Mutating an antibody Fv against an archaeal PRC-barrel domain protein

The target was a PRC-barrel domain protein from Archaea, possibly a single domain of it: MKIFAEELRNKEIYSSDGLKLGIIDNLVVDTKTGKVLHILVWPAETVDMTRFRVDSQQRIVLPFNKIKSIKDVVIMAPLSE

The starting binder was an antibody Fv with these heavy (HC) and light (LC) variable domains: VH: EVQLQESGPSLVKPSQTLSLTCSVTGDPVTSYSWSWIRKFPGNKLEYMGYINNSGKTYYHPSLKSRISITRDTSKNQYYLQLNSVTTEDTATYYCASLRGSVWGAGTTVTVSS VL: DIVLTQSPATLSVTPGDSVSLSCRASQSVDKPLHWYQQKSHESPRLLIKYANILESGIPSRFSGSGSGTDFTLSINSVETEDFGMYFCQQLNQNPSTFGGGTKLEIK

Modelled complex:
Amino acid sequence: MKIFAEELRNKEIYSSDGLKLGIIDNLVVDTKTGKVLHILVWPAETVDMTRFRVDSQQRIVLPFNKIKSIKDVVIMAPLSE
Amino acid sequence: EVQLQESGPSLVKPSQTLSLTCSVTGDPVTSYSWSWIRKFPGNKLEYMGYINNSGKTYYHPSLKSRISITRDTSKNQYYLQLNSVTTEDTATYYCASLRGSVWGAGTTVTVSS
Amino acid sequence: DIVLTQSPATLSVTPGDSVSLSCRASQSVDKPLHWYQQKSHESPRLLIKYANILESGIPSRFSGSGSGTDFTLSINSVETEDFGMYFCQQLNQNPSTFGGGTKLEIK
């Protein structure tokens, strides 16, 4: 599946069990391989920040390879924590 | 549709302890990080501190010696305690979610002899 | 502490005018900058989160822009229900701080 990176921005993102994670702000790309490594997400009010990797701008850092589906919202496969 | 409601005294004497309750309905109090914010006469807002999902707290440095924020999961409430109040603590006190999407109606507290 | 300076302090307009409210930070706050409306005898209402994201249920005539130190709240075609106080808040660094507010009033 191909999608423009800008189309992901501001989409809501959920875990597969239905928990709202937040709103996608940006992507992290490895410039040597061209792979997208991470999704940077502004956290939802219900997110416990201590359960996630957090960047210097208070965004949660999620693995791009755990995306399960992309439609009106983004669904993540189960995360280990 | 989480809702917040402050309760507590409207008048507190100087040197006493101000104690406020925020009642949370619609979701468990453990589902959010919660803050206390106050608005002084003249419309100045001050962020007082928060309690996060796990129960850990952050307090504004200027209040750290006299503020306490706690919660009770069985009552679905969280609390503000402010010790040794002065007239400078006269304000409207709000409970709110940490990221600001939900606020209580506010409760006005006057500190006066 | 990061100081947020809002200007103007008061803005008098006629319904239908478009307006811009300024929030300037004493140091960079990046994007965690929120905008609130507070009408008389009401609690604050979140309008814009993270500088430019419209909160659900807020009319599209509200928008936010800026990053770093200079932020703007814009209201396209002010309606009578929009009069009141507007505050910015930074959440980039503890302690979180608010601006002094801008009063939007009818001319």
């Amino acid at each position: 599946m191909k999608i423009f990176a800008e189309e992901l921005r501001n989409k809501e993102i959920y875990s597969s069990d239905g928990l709202k994670l937040g709103i996608i702000d940006n992507l992290v790309v490895d410039t040597k391989t061209g792979k997208v490594l991470h999704i940077l997400v502004w956290p939802a009010e219900t997110v416990d920040m201590t359960r996630f990797r957090v960047d210097s701008q208070q965004r949660i850092v999620l693995p791009f390879n755990k995306i399960k589906s992309i439609k009106d919202v983004v669904i993540m496969a189960p995360l280990s924590e | 549709e989480v809702q917040l409601q402050e309760s507590g005294p409207s008048l507190v004497k100087p040197s006493q302890t101000l104690s406020l309750t925020c009642s949370v309905t619609g979701d468990p109090v453990t589902s959010y990080s919660w803050s206390w914010i106050r608005k002084f006469p003249g419309n100045k807002l001050e962020y007082m501190g928060y309690i996060n999902n796990s129960g850990k707290t952050y307090y504004h440095p200027s209040l750290k010696s006299r503020i306490s924020i706690t919660r009770d999961t069985s009552k679905n409430q969280y609390y503000l305690q402010l010790n040794s109040v002065t007239t400078e603590d006269t304000a409207t006190y709000y409970c709110a979610s940490l990221r600001g999407s939900v606020w209580g109606a506010g409760t006005t507290v006057t500190v006066s002899s | 502490d990061i100081v947020l300076t809002q200007s103007p302090a008061t803005l008098s307009v006629t319904p239908g005018d478009s307006v811009s409210l300024s929030c300037r930070a004493s140091q960079s706050v990046d994007k965690p900058l929120h905008w609130y409306q507070q009408k008389s005898h009401e609690s604050p209402r979140l309008l814009i989160k993270y500088a430019n994201i419209l909160e659900s249920g807020i009319p599209s005539r509200f928008s936010g822009s800026g990053s770093g130190t200079d932020f703007t709240l814009s209201i396209n075609s002010v309606e009578t229900e929009d009069f009141g106080m507007y505050f910015c808040q930074q959440l980039n660094q503890n302690p979180s701080t608010f601006g002094g507010g801008t009063k939007l009033e009818i001319k």

Binder residues carry HC or LC throughout, and numbering runs sequentially along each chain instead of following an antibody scheme. Every structure and every change in binding I describe was computed, not measured.

The site ran from strand residues Trp42 and Pro43 of the target into the loop from Ala44 to Asp48, with Ile23, Asp25 and Gln57 also involved. In the starting design, our first lead, the heavy chain's CDR3 gathered around the target's Glu45, while the light chain covered its Trp42.

The first variant had tryptophan in place of HC Arg99 and tyrosine in place of LC Asn92. Modelling suggested much poorer binding. The arginine had rested against the target's Pro43 and Glu45 and hydrogen-bonded to the backbone of Ala44 and Glu45, while the asparagine only grazed Gln58. The variant could not be placed reliably, so neither mutation could be singled out.

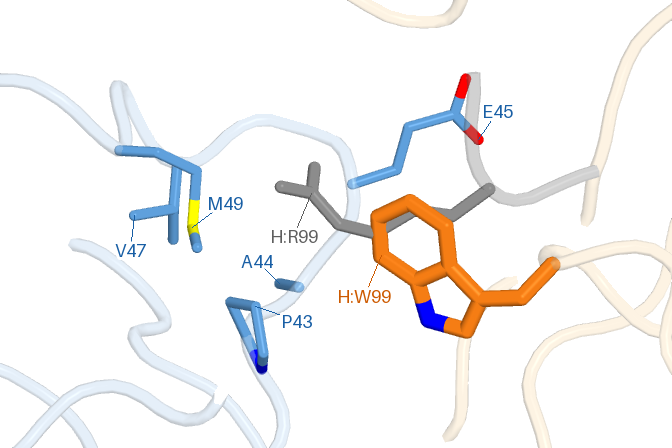
Tryptophan (orange, the new side chain) in place of HC Arg99 (gray, the old), with the target's Pro43, Ala44, Glu45, Val47 and Met49 in blue. Dashes in these pictures mark polar contacts in a single prediction; a bond that most other predictions lack is treated as absent in the text.

The variant with tyrosines in place of both HC Leu98 and HC Arg99 showed poorer predicted binding. The leucine had only brushed the target's Glu45. Giving up the arginine's side-chain hydrogen bonds may have mattered, but no dependable complex emerged to show what the tyrosines did instead.

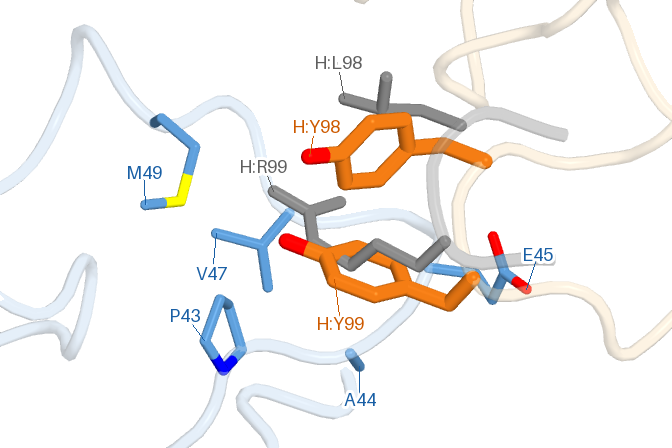
Tyrosines in place of HC Leu98 and HC Arg99, beside the target's Pro43, Ala44 and Glu45.

For alanine in place of HC Ser54 and phenylalanine in place of LC Tyr50, the computed verdict was reduced binding. Each mutation removed a hydroxyl, one at the edge of the target's Asp48 and one from a ring lying against Trp42. Neither had been seen to hydrogen-bond to the target and the new placement was uncertain, so the contacts left this loss unexplained.

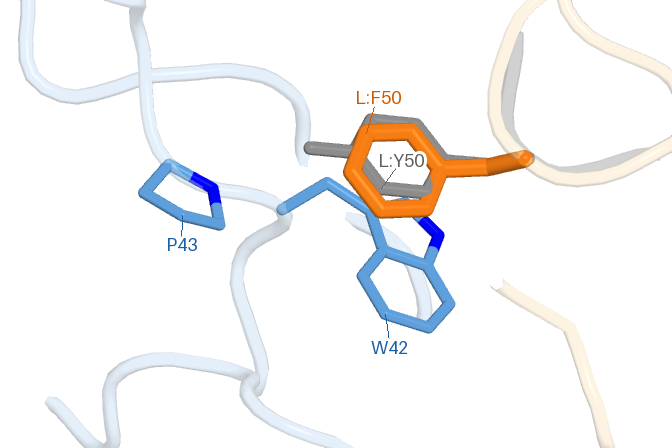
Phenylalanine in place of LC Tyr50, overlaid on the earlier design's pose near the target's Trp42 and Pro43.

Next came glutamine in place of LC Glu55 and tyrosine in place of LC Asn92, which roughly matched the current lead in predicted binding. LC position 55 had no lasting contact either way, and the tyrosine traded a glancing touch on the target's Gln58 for one on Gln57. Both positions seemed peripheral, and the starting design stayed in front.

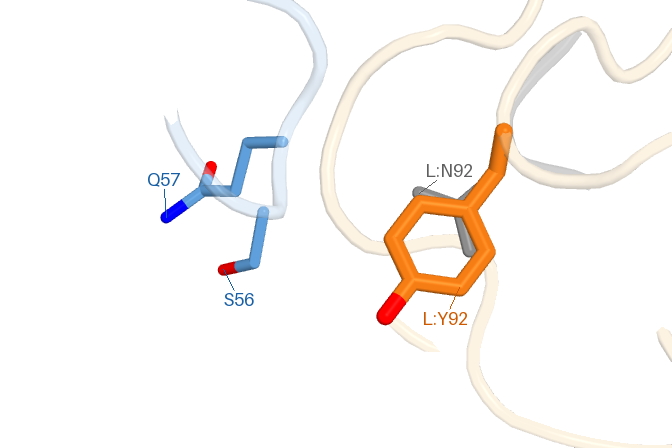
Tyrosine in place of LC Asn92, near the target's Ser56 and Gln57.

My read on lysines in place of HC Tyr32 and LC Tyr50, from the prediction, was a large loss in affinity. The HC ring had lain against the target's Glu45 and Thr46, and the LC ring against Trp42. No convincing pose remained. Despite the acidic residues nearby, flexible positive side chains were presumably a poor exchange for flat packing surfaces.

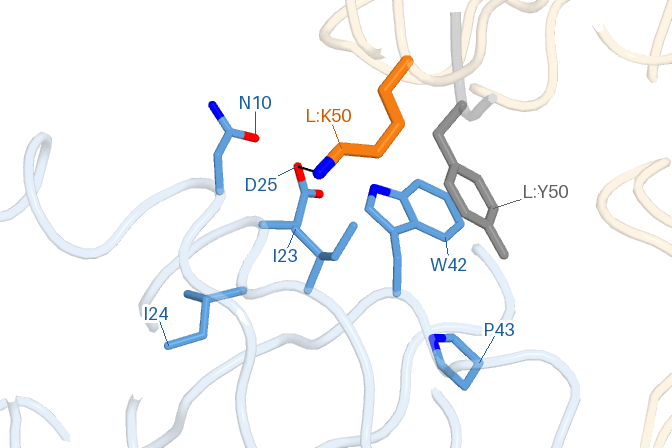
Lysine in place of LC Tyr50, with the target's Ile23, Asp25, Trp42 and Pro43.

Evaluating glutamate in place of HC Arg99 and glycine in place of LC Tyr50 pointed to far weaker predicted binding. The model could not settle on a complex. Glutamate would put a negative charge beside the target's Glu45, and glycine would leave no side chain to meet Trp42, so either could have done the damage.

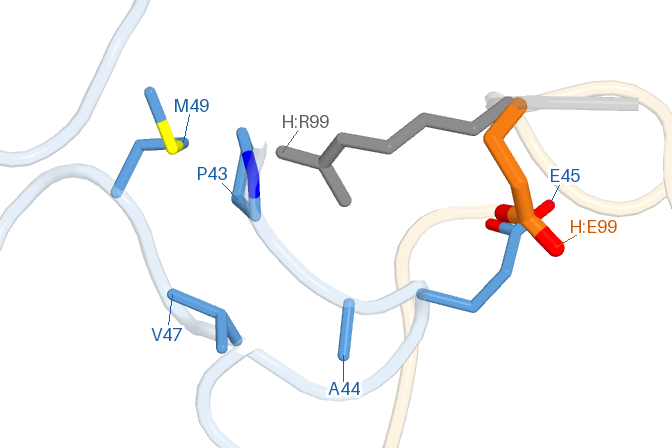
Glutamate in place of HC Arg99, overlaid on the earlier design's pose by the target's Pro43, Ala44 and Glu45.

The variant with asparagine in place of HC Ser31 and arginine in place of LC Lys31 showed essentially unchanged computed binding. The asparagine skimmed the target's Glu45 and Thr46, as the serine had. The arginine kept the lysine's salt bridge to Asp25 and its packing on Trp42, but came close to the like charge of the target's Arg9. Neither mutation was kept.

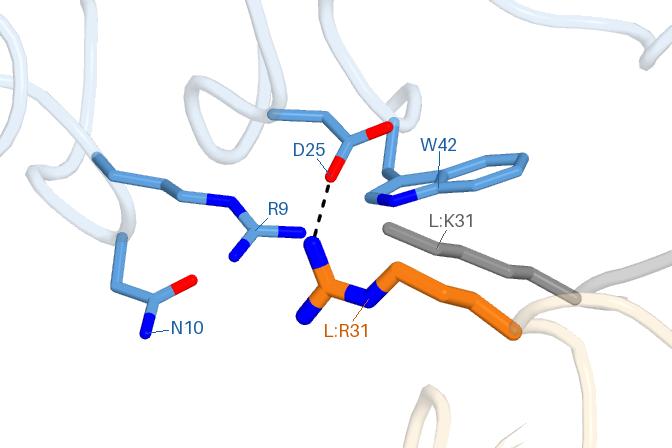
Arginine in place of LC Lys31, among the target's Arg9, Asn10, Asp25 and Trp42.

With glycine in place of LC Asp30 and tryptophan in place of LC Tyr50, the verdict was greatly improved predicted binding. The larger ring reached the target's Pro43 as well as Trp42. Glycine gave up the aspartate's hydrogen bond and packing with Gln57, but LC Pro32 now met that residue, and LC Asn92 formed a backbone hydrogen bond to Gln58. Broader aromatic contact and a closer-fitting loop may both have helped. This became the current lead.

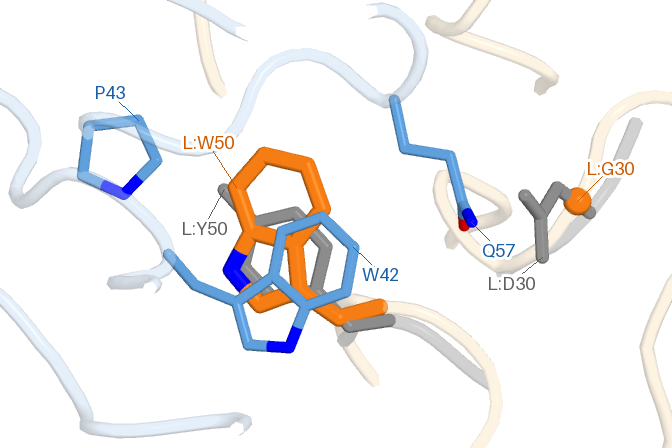
Tryptophan in place of LC Tyr50 and glycine in place of LC Asp30, with the target's Trp42, Pro43 and Gln57.

A binder carrying aspartate in place of HC Asn53 and histidine in place of LC Asn92 fell far below that lead in modelled binding. HC Asn53 had hydrogen-bonded to the backbone of the target's Thr46 and leaned on Asp48, while LC Asn92 held its new link to Gln58. Repulsion between the added aspartate and Asp48 was plausible, though there was no trustworthy structure to check.

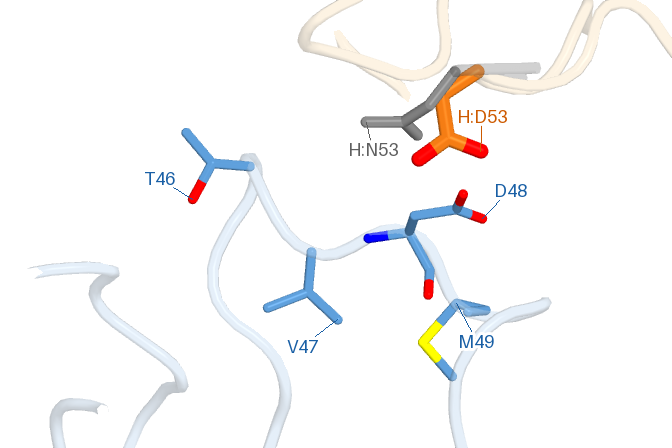
Aspartate in place of HC Asn53, beside the target's Thr46, Val47, Asp48 and Met49.

I read tryptophan in place of HC Tyr32 and glutamine in place of HC Asn53 as a probable gain in predicted affinity. The tryptophan covered the target's Glu45 and Thr46, as the tyrosine had. The glutamine kept the contact with Asp48 and hydrogen-bonded to the backbone of Val47 as well as Thr46, suggesting that a longer neutral amide suited this loop. Both mutations went into the new lead, their separate contributions unknown.

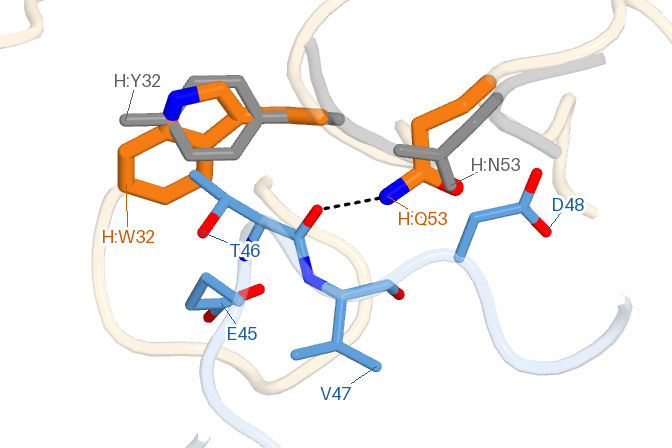
Tryptophan in place of HC Tyr32 and glutamine in place of HC Asn53, along the target's Glu45 to Asp48.

Modelling tyrosine in place of LC Lys31 and threonine in place of LC Pro32 suggested poorer binding. The tyrosine preserved the lysine's packing on the target's Trp42 and the backbone hydrogen bond to Gln57. The proline had sat snugly against both residues, whereas threonine only skimmed them and Gln58. That loosening was the visible change, although the lysine's charge went too.

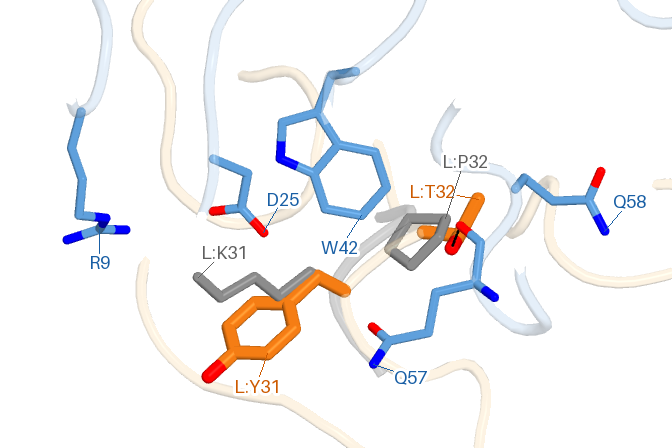
Tyrosine in place of LC Lys31 and threonine in place of LC Pro32, near the target's Asp25, Trp42, Gln57 and Gln58.

The variant with serine in place of HC Arg99 and methionine in place of LC Asn92 showed much poorer predicted binding. Its position on the target was unresolved. Serine was probably too short to replace the arginine's packing across the target's Pro43 and Glu45, though methionine might also have disturbed the backbone bond to Gln58.

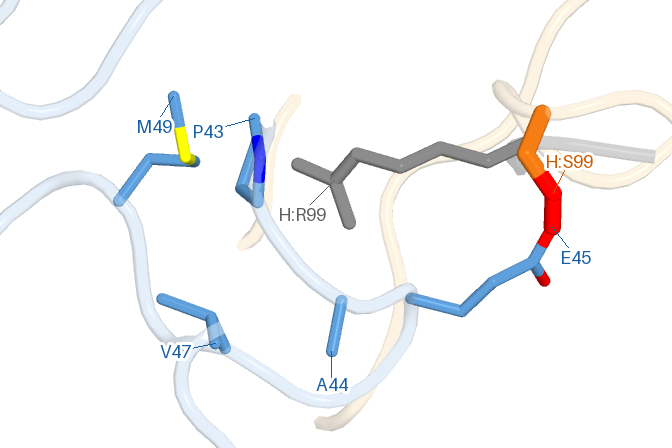
Serine in place of HC Arg99, by the target's Pro43, Ala44 and Glu45.

On methionine in place of HC Ser101 and serine in place of LC Leu91, the computed verdict was sharply reduced binding. Methionine retained the packing and backbone hydrogen bond to the target's Glu45, but could not reproduce the bond from the serine's hydroxyl. HC Arg99 also lost its bond to the Glu45 backbone. LC position 91 stayed at the margin of Gln58, so the weakened hold on Glu45 seemed the likelier cause.

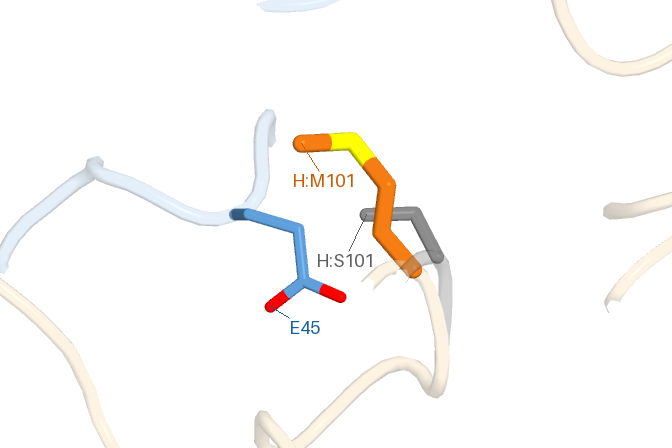
Methionine in place of HC Ser101, next to the target's Glu45.

Then came tyrosines in place of HC Arg99 and LC Trp50, which underperformed the current lead in predicted binding. The HC tyrosine lay along the target's Pro43, Ala44 and Glu45, but lacked the arginine's side-chain bonds to their backbone. The LC tyrosine met Trp42 without reaching Pro43, and LC Lys31 and LC Pro32 lost their grip on Gln57. This fitted a preference for the larger ring at LC position 50, without isolating it.

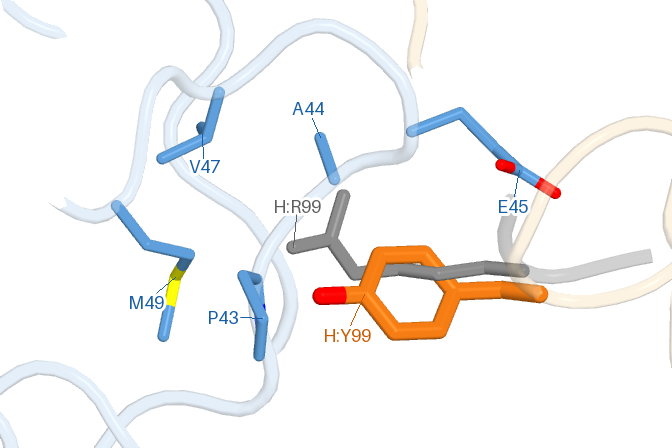
Tyrosine in place of HC Arg99, with the target's Pro43, Ala44 and Glu45.

My reading of glutamine in place of HC Trp32 and histidine in place of LC Gly30 was a steep drop in expected affinity. No credible arrangement was found. Glutamine took away the ring against the target's Glu45 and Thr46, and histidine may have crowded the approach to Gln57.

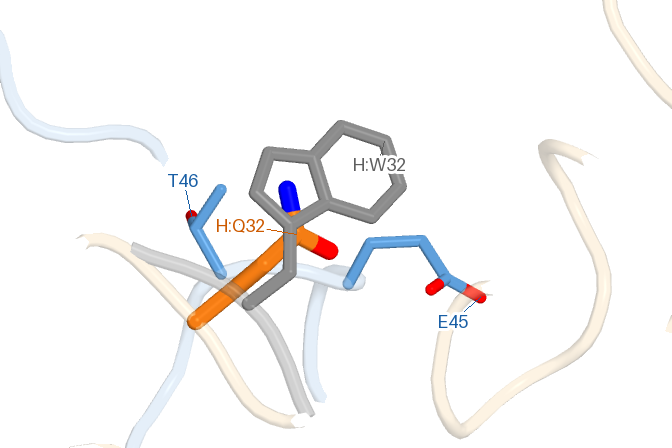
Glutamine in place of HC Trp32, beside the target's Glu45 and Thr46.

Evaluating arginine in place of HC Leu98 and tryptophan in place of HC Arg99 suggested better binding in the model. The tryptophan gave up the old side chain's hydrogen bonds but kept the main-chain bond to the target's Glu45, and extended the packing from Pro43 and Glu45 to Met49 and Gln58. The new arginine only grazed Glu45 and Gln58, though it may have kept a helpful positive charge nearby. The same tryptophan had fared badly in the first variant, so its value apparently depended on the surrounding sequence. The pair was carried forward as the current lead.

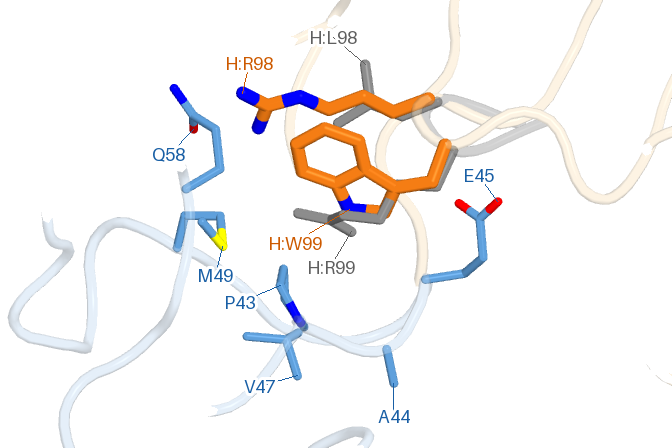
Arginine in place of HC Leu98 and tryptophan in place of HC Arg99, with the target's Pro43, Glu45, Met49 and Gln58.

The variant with isoleucine in place of HC Arg98 and tyrosine in place of LC Lys31 showed far poorer predicted binding. The tyrosine kept the contacts with the target's Trp42 and Gln57 and removed the like charge near Arg9, but forfeited the salt bridge to Asp25. The isoleucine packed against Glu45 and bonded to it through its backbone, and HC Ser33 and HC Trp99 gained hydrogen bonds to the target's backbone. However, HC Trp99 left Met49 and Gln58, and HC Ser101 lost its backbone bond to Glu45. The new contacts apparently did not offset those losses and the removal of positive charge.

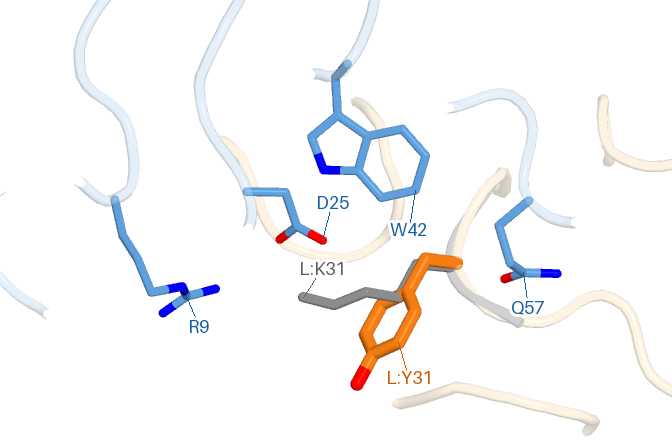
Tyrosine in place of LC Lys31, among the target's Arg9, Asp25, Trp42 and Gln57.

The best design overall was therefore the lead carrying HC Trp32, HC Gln53, HC Arg98, HC Trp99, LC Gly30 and LC Trp50. It had a confidently modelled interface and was predicted to bind far better than the start: VH: EVQLQESGPSLVKPSQTLSLTCSVTGDPVTSWSWSWIRKFPGNKLEYMGYINQSGKTYYHPSLKSRISITRDTSKNQYYLQLNSVTTEDTATYYCASRWGSVWGAGTTVTVSS VL: DIVLTQSPATLSVTPGDSVSLSCRASQSVGKPLHWYQQKSHESPRLLIKWANILESGIPSRFSGSGSGTDFTLSINSVETEDFGMYFCQQLNQNPSTFGGGTKLEIK

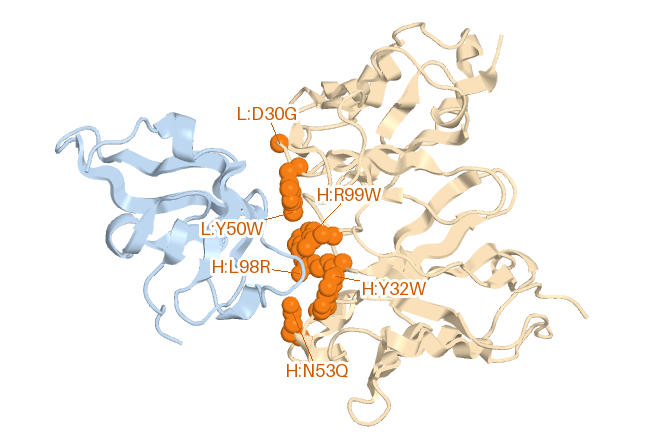
The whole final complex, with the target in pale blue, the binder in pale orange and the side chains that differ from the start as orange spheres.

So what did this target want from a binder? The predictions favored a cradle of hydrogen bonds around its Glu45, built from HC Ser97, HC Gly100, HC Ser101 and the backbone of HC position 99. Around that they favored large aromatic side chains: HC Trp32 against Glu45 and Thr46, LC Trp50 against Trp42 and Pro43, and HC Trp99, accompanied by HC Arg98, reaching Met49 and Gln58. A neutral amide at HC position 53 suited the backbone of Thr46 and Val47. On the light chain, they favored glycine at position 30, a positive side chain at 31 for the target's Asp25, and proline at 32 against its Trp42 and Gln57, with LC Ile53 remaining against Ile23.

Since the mutations came in pairs, the warnings are inferences. The predictions went against acidic side chains facing the target's Glu45 or Asp48, small or flexible replacements for the aromatic rings, a short side chain at HC position 99, and losing the hydroxyl of HC Ser101 or the snug fit of LC Pro32.